# Exploring changes to a gluconokinase minibinder

The target is gluconokinase from Gammaproteobacteria.

Target sequence: MTDVPKLLVVMGVSGSGKTTLARQLADQLDFAFMEADEFHSDEARQKMARAEPLDDEMREPWLNSMCQHLTRHQQSTVLAYSGLRRRHRQRFRELGYDTGFIWLHGQFDDIRRRLDNRQGHYMPASLLTSQFRDLEMPKGETDILMLDIHCNPKQLLTRATAAVSLLYRSA

Starting binder: DNIAYKIWLAFYQGKDKSLEIDKSKLKTEEGRKEQLKEIERRLREKLKGEKNGEKKVERFVKFFAAEIEINAEQ

Structure prediction before any mutation:
Amino acid sequence: MTDVPKLLVVMGVSGSGKTTLARQLADQLDFAFMEADEFHSDEARQKMARAEPLDDEMREPWLNSMCQHLTRHQQSTVLAYSGLRRRHRQRFRELGYDTGFIWLHGQFDDIRRRLDNRQGHYMPASLLTSQFRDLEMPKGETDILMLDIHCNPKQLLTRATAAVSLLYRSA
Amino acid sequence: DNIAYKIWLAFYQGKDKSLEIDKSKLKTEEGRKEQLKEIERRLREKLKGEKNGEKKVERFVKFFAAEIEINAEQ
């Protein structure tokens, strides 16, 4: 193989806009798009539909399924994935990809307001609080660039496009 | 690359005043161009002697050009 495939993980809590941005970046880069939420088991999906937290036993098969998909396909991909735990982020570095992360960072109140304004399903504030509590701040992880989401969607895409060029610094 | 990450982190955290965008100069296209040229000069100093320093400067200039336009819109 002459080229190592690139994995760009767009990470953040629910309501941070990671899925929308990841689709936009995948389109711009001509990369595959991957949505982590589509890799949950039926049992996990049912729990999430009831606003119930997932346990560690459900999270492990979820991570394994995504990692197996990436390992099998070996094509440049943008992944929308929450990425809250350091050890889970590490899994995606070990798949033979040139991996980088964009962390969508926002204030709790701003993200809660975005979620409250969504049509359709309601997410309790307690689940968002849980995600903020679970987030292990990326310290010393030099392949993660944080972007502040306190801007409009066009501005966010502009920032992200520039950040991608910093993450993938070819010689 | 560790140096590129450190530059980005220092900018994001507001800890490196040499990379600060002077919003008072952003009202005109001329002011925006001058601000970007000054930031480019400062980046060349920070990346002096670094492997692939010229390419790193180019990527950072692209990043700061985007930031200048966003700040001009605010």
């Amino acid at each position: 193989m002459t080229d190592v495939p690139k994995l760009l993980v767009v990470m953040g809590v629910s309501g941070s806009g990671k899925t929308t941005l990841a689709r936009q970046l995948a389109d711009q880069l001509d990369f595959a798009f991957m949505e982590a939420d589509e890799f949950h088991s039926d049992e996990a999906r049912q729990k999430m539909a009831r606003a119930e937290p997932l346990d560690d036993e459900m999270r492990e098969p979820w991570l394994n399924s995504m990692c197996q998909h990436l390992t099998r396909h070996q094509q440049s991909t943008v992944l929308a994935y929450s990425g809250l735990r350091r050890r889970h982020r590490q899994r995606f570095r070990e798949l033979g990809y040139d991996t980088g992360f964009i962390w969508l960072h926002g204030q709790f109140d701003d993200i809660r307001r975005r979620l409250d304004n969504r049509q359709g399903h309601y997410m309790p504030a307690s689940l968002l609080t849980s995600q903020f509590r679970d987030l292990e701040m990326p310290k010393g992880e030099t392949d993660i660039l944080m972007l502040d989401i306190h801007c409009n969607p066009k501005q966010l895409l502009t920032r992200a496009t520039a950040a991608v060029s910093l993450l993938y610094r070819s010689a | 690359d560790n140096i590129a990450y450190k530059i980005w982190l220092a900018f994001y955290q507001g800890k490196d005043k040499s990379l600060e965008i002077d919003k008072s100069k952003l009202k005109t296209e001329e002011g925006r161009k001058e601000q970007l040229k000054e930031i480019e000069r400062r980046l060349r100093e920070k990346l002096k002697g670094e492997k692939n320093g010229e390419k790193k400067v180019e990527r950072f200039v692209k990043f700061f050009a985007a930031e200048i336009e966003i700040n001009a819109e605010q």

Every structure and binding outcome here is computed, not measured in an experiment.

## Round 1: Asn2Ile/Ile70Ser

Binder Asn2, in helix 1, grazes target Thr142, while Ile70, in helix 3, rests against target Gln155, Thr158 and Arg159. What happens with isoleucine at 2 and serine at 70?

Predicted binding is reduced, so the starting binder remains the working design. The variant cannot be placed reliably. Small, polar serine may cover the target helix poorly, though either change could be responsible.

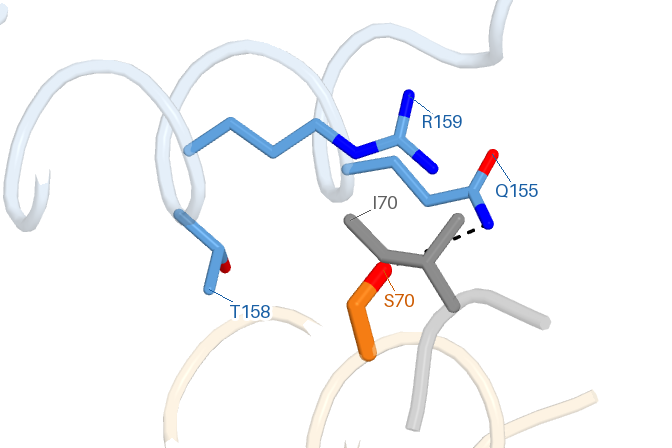
Ile70Ser, with the old side chain gray, the new one orange, and target Gln155, Thr158 and Arg159 blue. In every panel, a dashed line is a polar contact in that particular model; the text goes by what most predictions agree on, which may be fewer bonds.

## Round 2: Tyr5Ala/Asn52Tyr

Binder Tyr5, in helix 1, lies against target Thr142, and loop residue Asn52 brushes target Ala171. Does removing one ring and adding another matter?

Predicted binding is essentially unchanged, and neither change is kept. Ala5 still meets Thr142, and Tyr52 settles against Ala171. Binder Trp8 gains a hydrogen bond to the target's Met146 backbone, while binder Phe63 leaves target Leu166. Gains and losses may cancel.

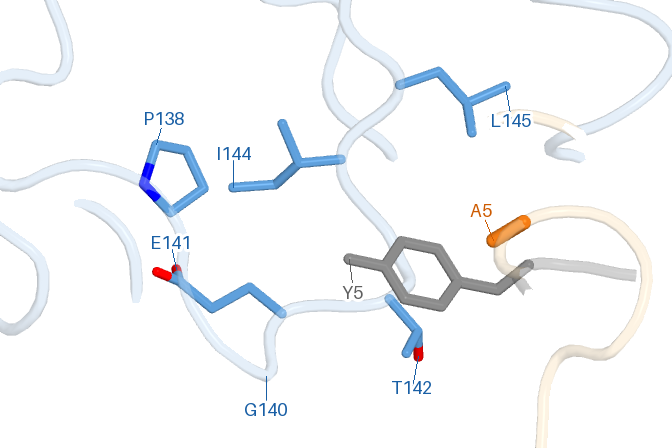
Tyr5Ala beside target Gly140, Glu141 and Thr142.

## Round 3: Asp1Tyr/Trp8Phe

The binder's first residue, Asp1, touches target Arg169, and Trp8, in helix 1, covers Leu145 and Met146 on a target strand. How do tyrosine and phenylalanine compare?

The modelled interaction stays about as strong, and the working design stands. Tyr1 only skims target Thr142. Phe8 contacts target Leu145 and Leu166, suggesting that a smaller ring can serve this hydrophobic patch.

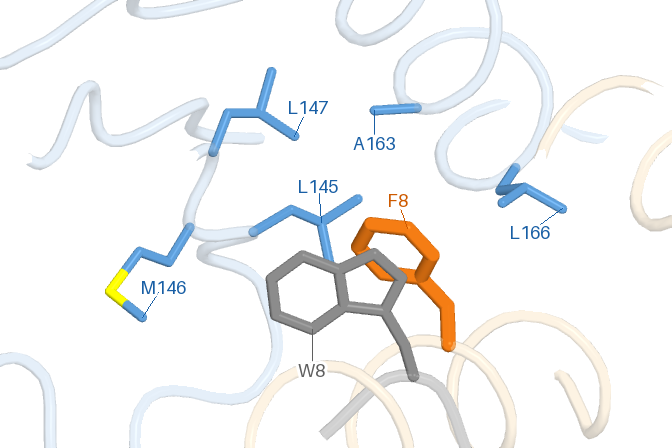
Trp8Phe among target Leu145, Met146 and Leu166.

## Round 4: Ala4Ile

Binder Ala4, in helix 1, sits against target Arg169. What does a larger, branched side chain do here?

It is predicted to boost binding greatly and enters the working design. Ile4 reaches target Leu166, probably burying more hydrophobic surface. Binder Arg59 also gains hydrogen bonds to the backbone of target Ser165 and Leu166.

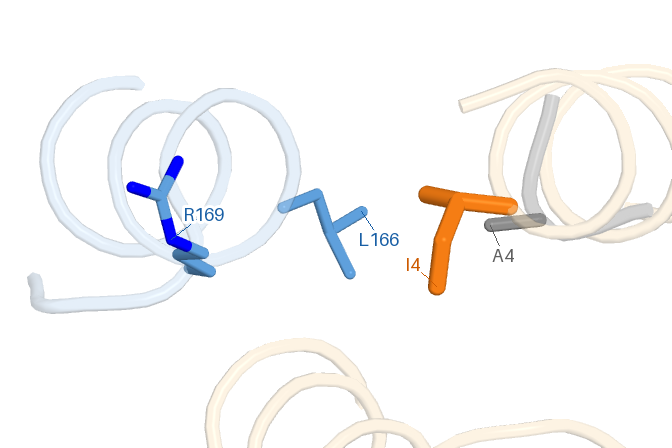
Ala4Ile with target Leu166 and Arg169.

## Round 5: Phe60Arg

Binder Phe60, in helix 3, also contacts target Leu166. How does arginine fare in its place?

The modelled interaction gets much weaker, and Phe60 stays. No dependable bound arrangement emerges. The likely cause is trading a nonpolar ring for a charge that leucine cannot stabilize.

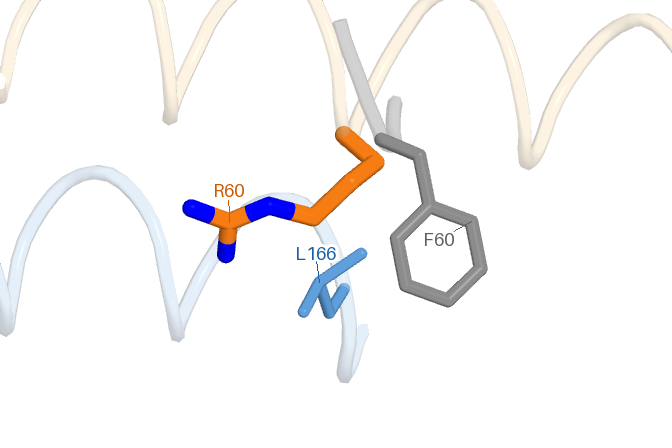
Phe60Arg near target Leu166, with the variant superimposed on the earlier design's pose.

## Round 6: Ile4Trp/Ile70Glu

Binder Ile4 meets target Leu166, and Ile70 spans target Gln155, Thr158 and Arg159. What follows from a bulky ring at 4 and an acid at 70?

This variant is expected to be a far weaker binder and is dropped. Its placement is uncertain. Tryptophan may crowd Leu166, or glutamate may suit its site poorly despite the nearby arginine.

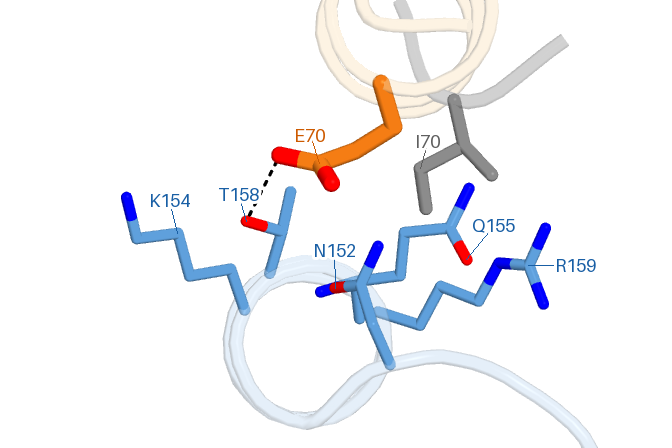
Ile70Glu alongside target Gln155, Thr158 and Arg159.

## Round 7: Tyr5Phe/Glu69Lys

Binder Tyr5 leans on target Thr142, while Glu69, in helix 3, just reaches target Thr158. What comes of deleting a hydroxyl and reversing a charge?

The pair is predicted to diminish binding and is set aside. Phe5 retains Thr142, and Lys69 finds no lasting partner. These small contact differences do not explain the loss.

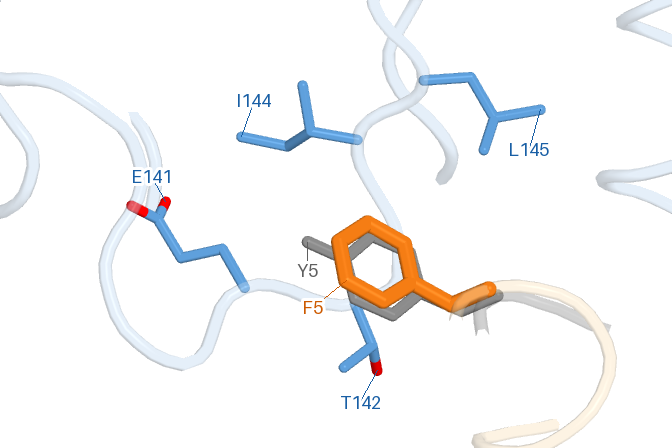
Tyr5Phe near target Glu141, Thr142 and Ile144.

## Round 8: Tyr5Leu/Ala66Arg

Binder Tyr5 contacts target Thr142, and Ala66, in helix 3, lightly touches target Thr158 and Ala162. Will leucine and arginine help or hurt?

They are expected to hurt badly, and neither is adopted. The model yields no trustworthy complex. Arginine may be too large to sit so near the target helix, but leucine could also contribute.

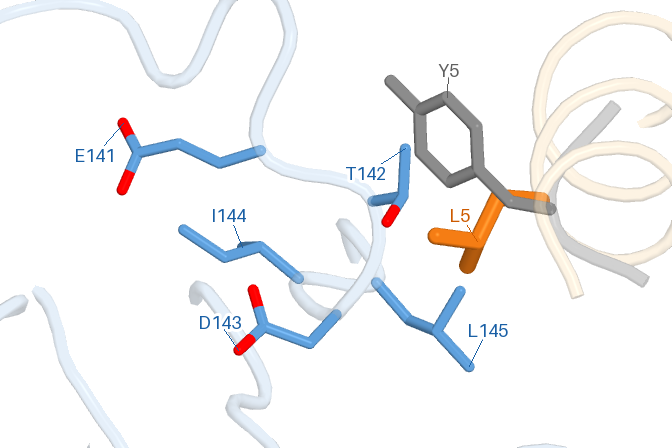
Tyr5Leu beside target Thr142, Asp143 and Ile144.

## Round 9: Trp8Leu/Phe63Ile

Binder Trp8 now covers target Leu145, Met146 and Leu166, while Phe63, in helix 3, meets target Ala162 and Leu166. What if both rings become aliphatic side chains?

Predicted binding is sharply reduced, so both rings stay. There is no reliable structure to inspect, but shrinking both residues may leave the hydrophobic patch poorly filled.

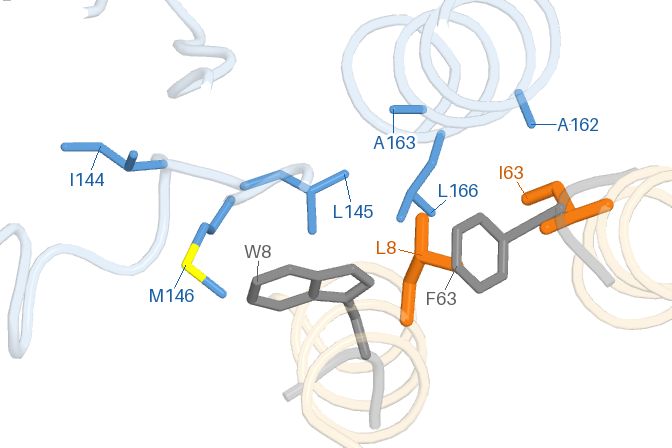
Trp8Leu/Phe63Ile with target Leu145, Met146, Ala162 and Leu166.

## Round 10: Ile70Val

Binder Ile70 lies across target Gln155, Thr158 and Arg159. Does one carbon fewer make a difference?

The modelled interaction gets stronger, and Val70 is carried forward. It keeps the same partners, while binder Ala66 now nestles against target Thr158. Valine may let the helices approach more closely while preserving nonpolar contact.

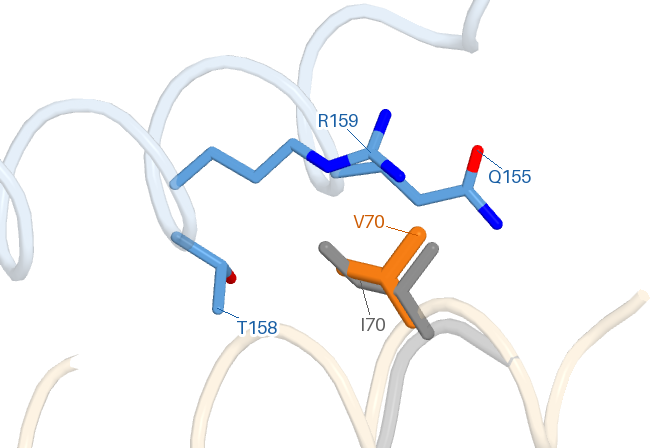
Ile70Val against target Gln155, Thr158 and Arg159.

## Round 11: Asn2Phe/Val70Phe

Binder Asn2 now hydrogen-bonds to target Thr142, and Val70 rests on target Gln155, Thr158 and Arg159. What does phenylalanine do at both sites?

The changes are expected to hurt and are discarded. Phe2 loses the hydrogen bond, and Phe70 loses Thr158. The missing bond, a poorly fitting ring or both could account for this.

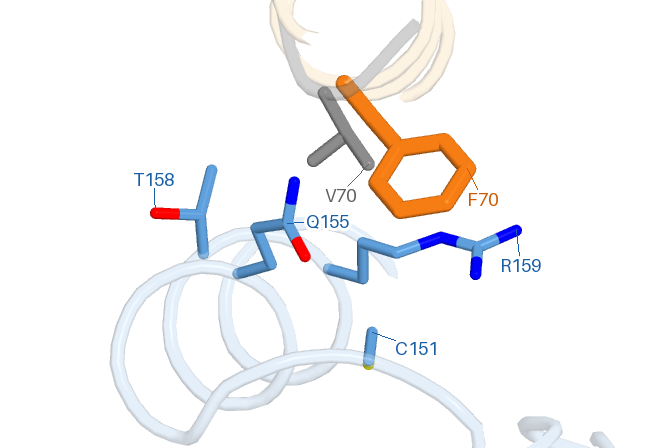
Val70Phe near target Gln155, Thr158 and Arg159.

## Round 12: Glu67Ala/Asn71Leu

In binder helix 3, Glu67 forms a salt bridge with target Arg159, which binder Asn71 grazes. What happens when both become nonpolar?

Predicted binding drops steeply, and the working design is retained. The variant docks differently, with Ala67 and Leu71 on target Leu166. Losing the salt bridge while gaining a greasy surface may have redirected it.

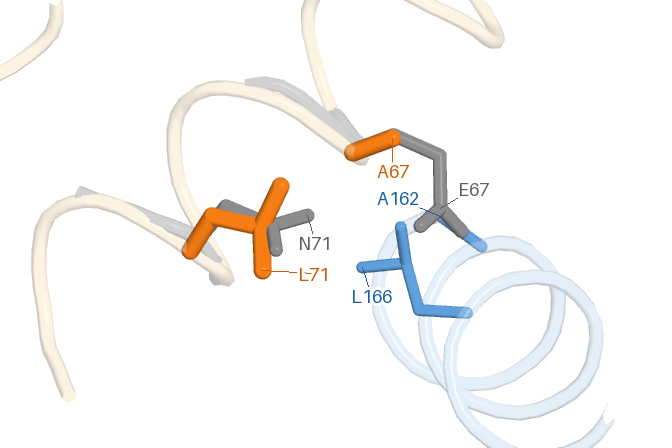
Glu67Ala/Asn71Leu near target Ala162 and Leu166, with the old binder superimposed on the new pose.

## Round 13: Tyr5Leu/Glu69Leu

Binder Tyr5 adjoins target Thr142, and Glu69 has marginal contact with target Thr158. How does a pair of leucines fare?

A much weaker binder is expected, so both are rejected. Leu5 still touches Thr142, while Leu69 makes no consistent contact. The contacts offer little explanation, and neither change is tested alone.

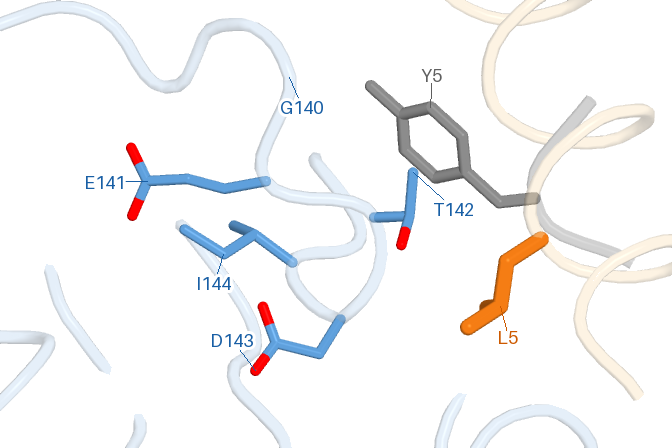
Tyr5Leu alongside target Gly140, Glu141 and Thr142.

## Round 14: Asn52Asp/Lys55Asp

Neither the binder's loop residue Asn52 nor Lys55, in helix 3, steadily touches the target. What is the effect of two aspartates?

Predicted binding is improved, and both join the working design. Asp52 forms a salt bridge with target Arg169, and Asp55 hydrogen-bonds to target Ser170. Binder Arg59 adds a hydrogen bond to the target's Tyr168 backbone. Acids plausibly complement this positively charged tail, though their separate contributions are unknown.

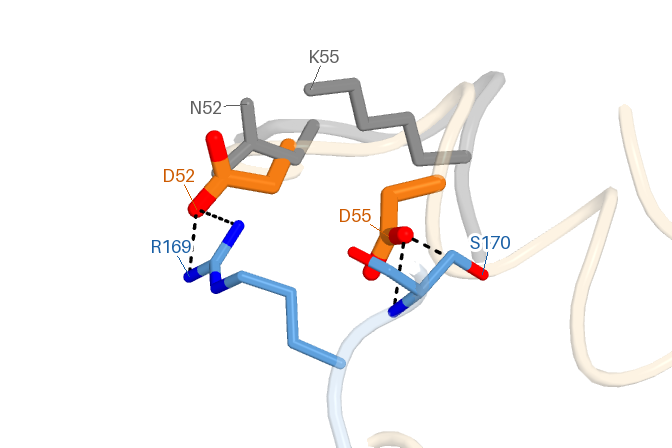
Asn52Asp/Lys55Asp with target Arg169 and Ser170.

## Round 15: Trp8Tyr/Phe63Val

Binder Trp8 lies over target Leu145, Met146 and Leu166, and Phe63 over target Ala162 and Leu166. Where do tyrosine and valine lead?

Together they are predicted to boost binding and are kept. Both preserve those contacts, and Tyr8 hydrogen-bonds to the Met146 backbone. Binder Tyr5 and Tyr12 gain hydrogen bonds to the target's Gly140 backbone and His105, respectively, although binder Lys62 leaves target Ser165.

The smaller pair may seat helix 1 more snugly. Round 9 also shrinks both residues, so keeping a ring at 8 may be the difference, but no variant isolates this.

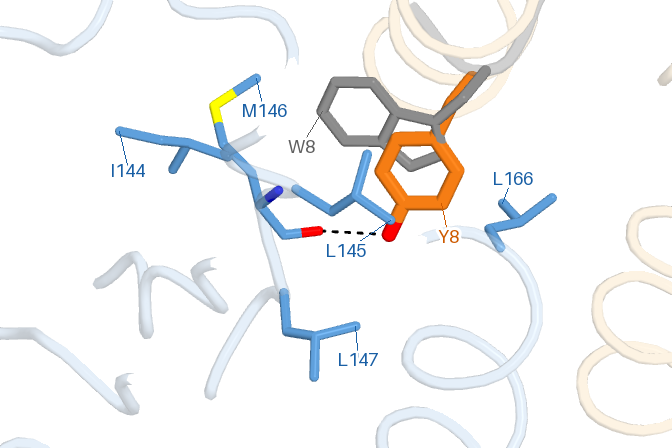
Trp8Tyr among target Leu145, Met146 and Leu166.

## The resulting design

The best design carries Ala4Ile/Trp8Tyr/Asn52Asp/Lys55Asp/Phe63Val/Ile70Val. It is predicted to bind far more strongly than the starting binder, with a confidently modelled interface.

Final binder: DNIIYKIYLAFYQGKDKSLEIDKSKLKTEEGRKEQLKEIERRLREKLKGEKDGEDKVERFVKVFAAEIEVNAEQ

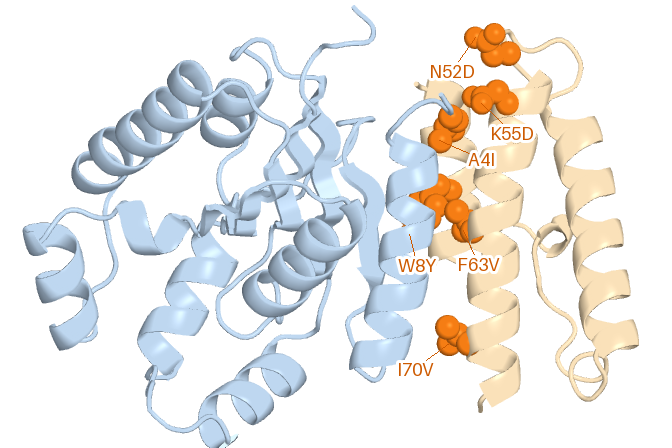
The final complex, with the target pale blue, the binder pale orange, and side chains that differ from the start as orange spheres.

## What this target wants

The predictions favor a hydrophobic cluster around target Leu166, built from binder Ile4, Tyr8, Phe60 and Val63. Single changes support isoleucine over alanine at 4 and phenylalanine over arginine at 60, and paired changes suggest keeping an aromatic ring at 8. Against target Gln155, Thr158 and Arg159, compact valine is favored at binder position 70.

Polar contacts frame the cluster. Binder Glu67 and Asp52 pair with target Arg159 and Arg169, respectively, while binder Tyr5, Tyr12, Asp55 and Arg59 supply hydrogen bonds.

The predictions argue against arginine at binder position 60. Less certainly, because these changes come in pairs, they disfavor tryptophan at 4, leucine at 5 or 8, arginine at 66, losing the acid at 67, and polar or bulky residues at 70.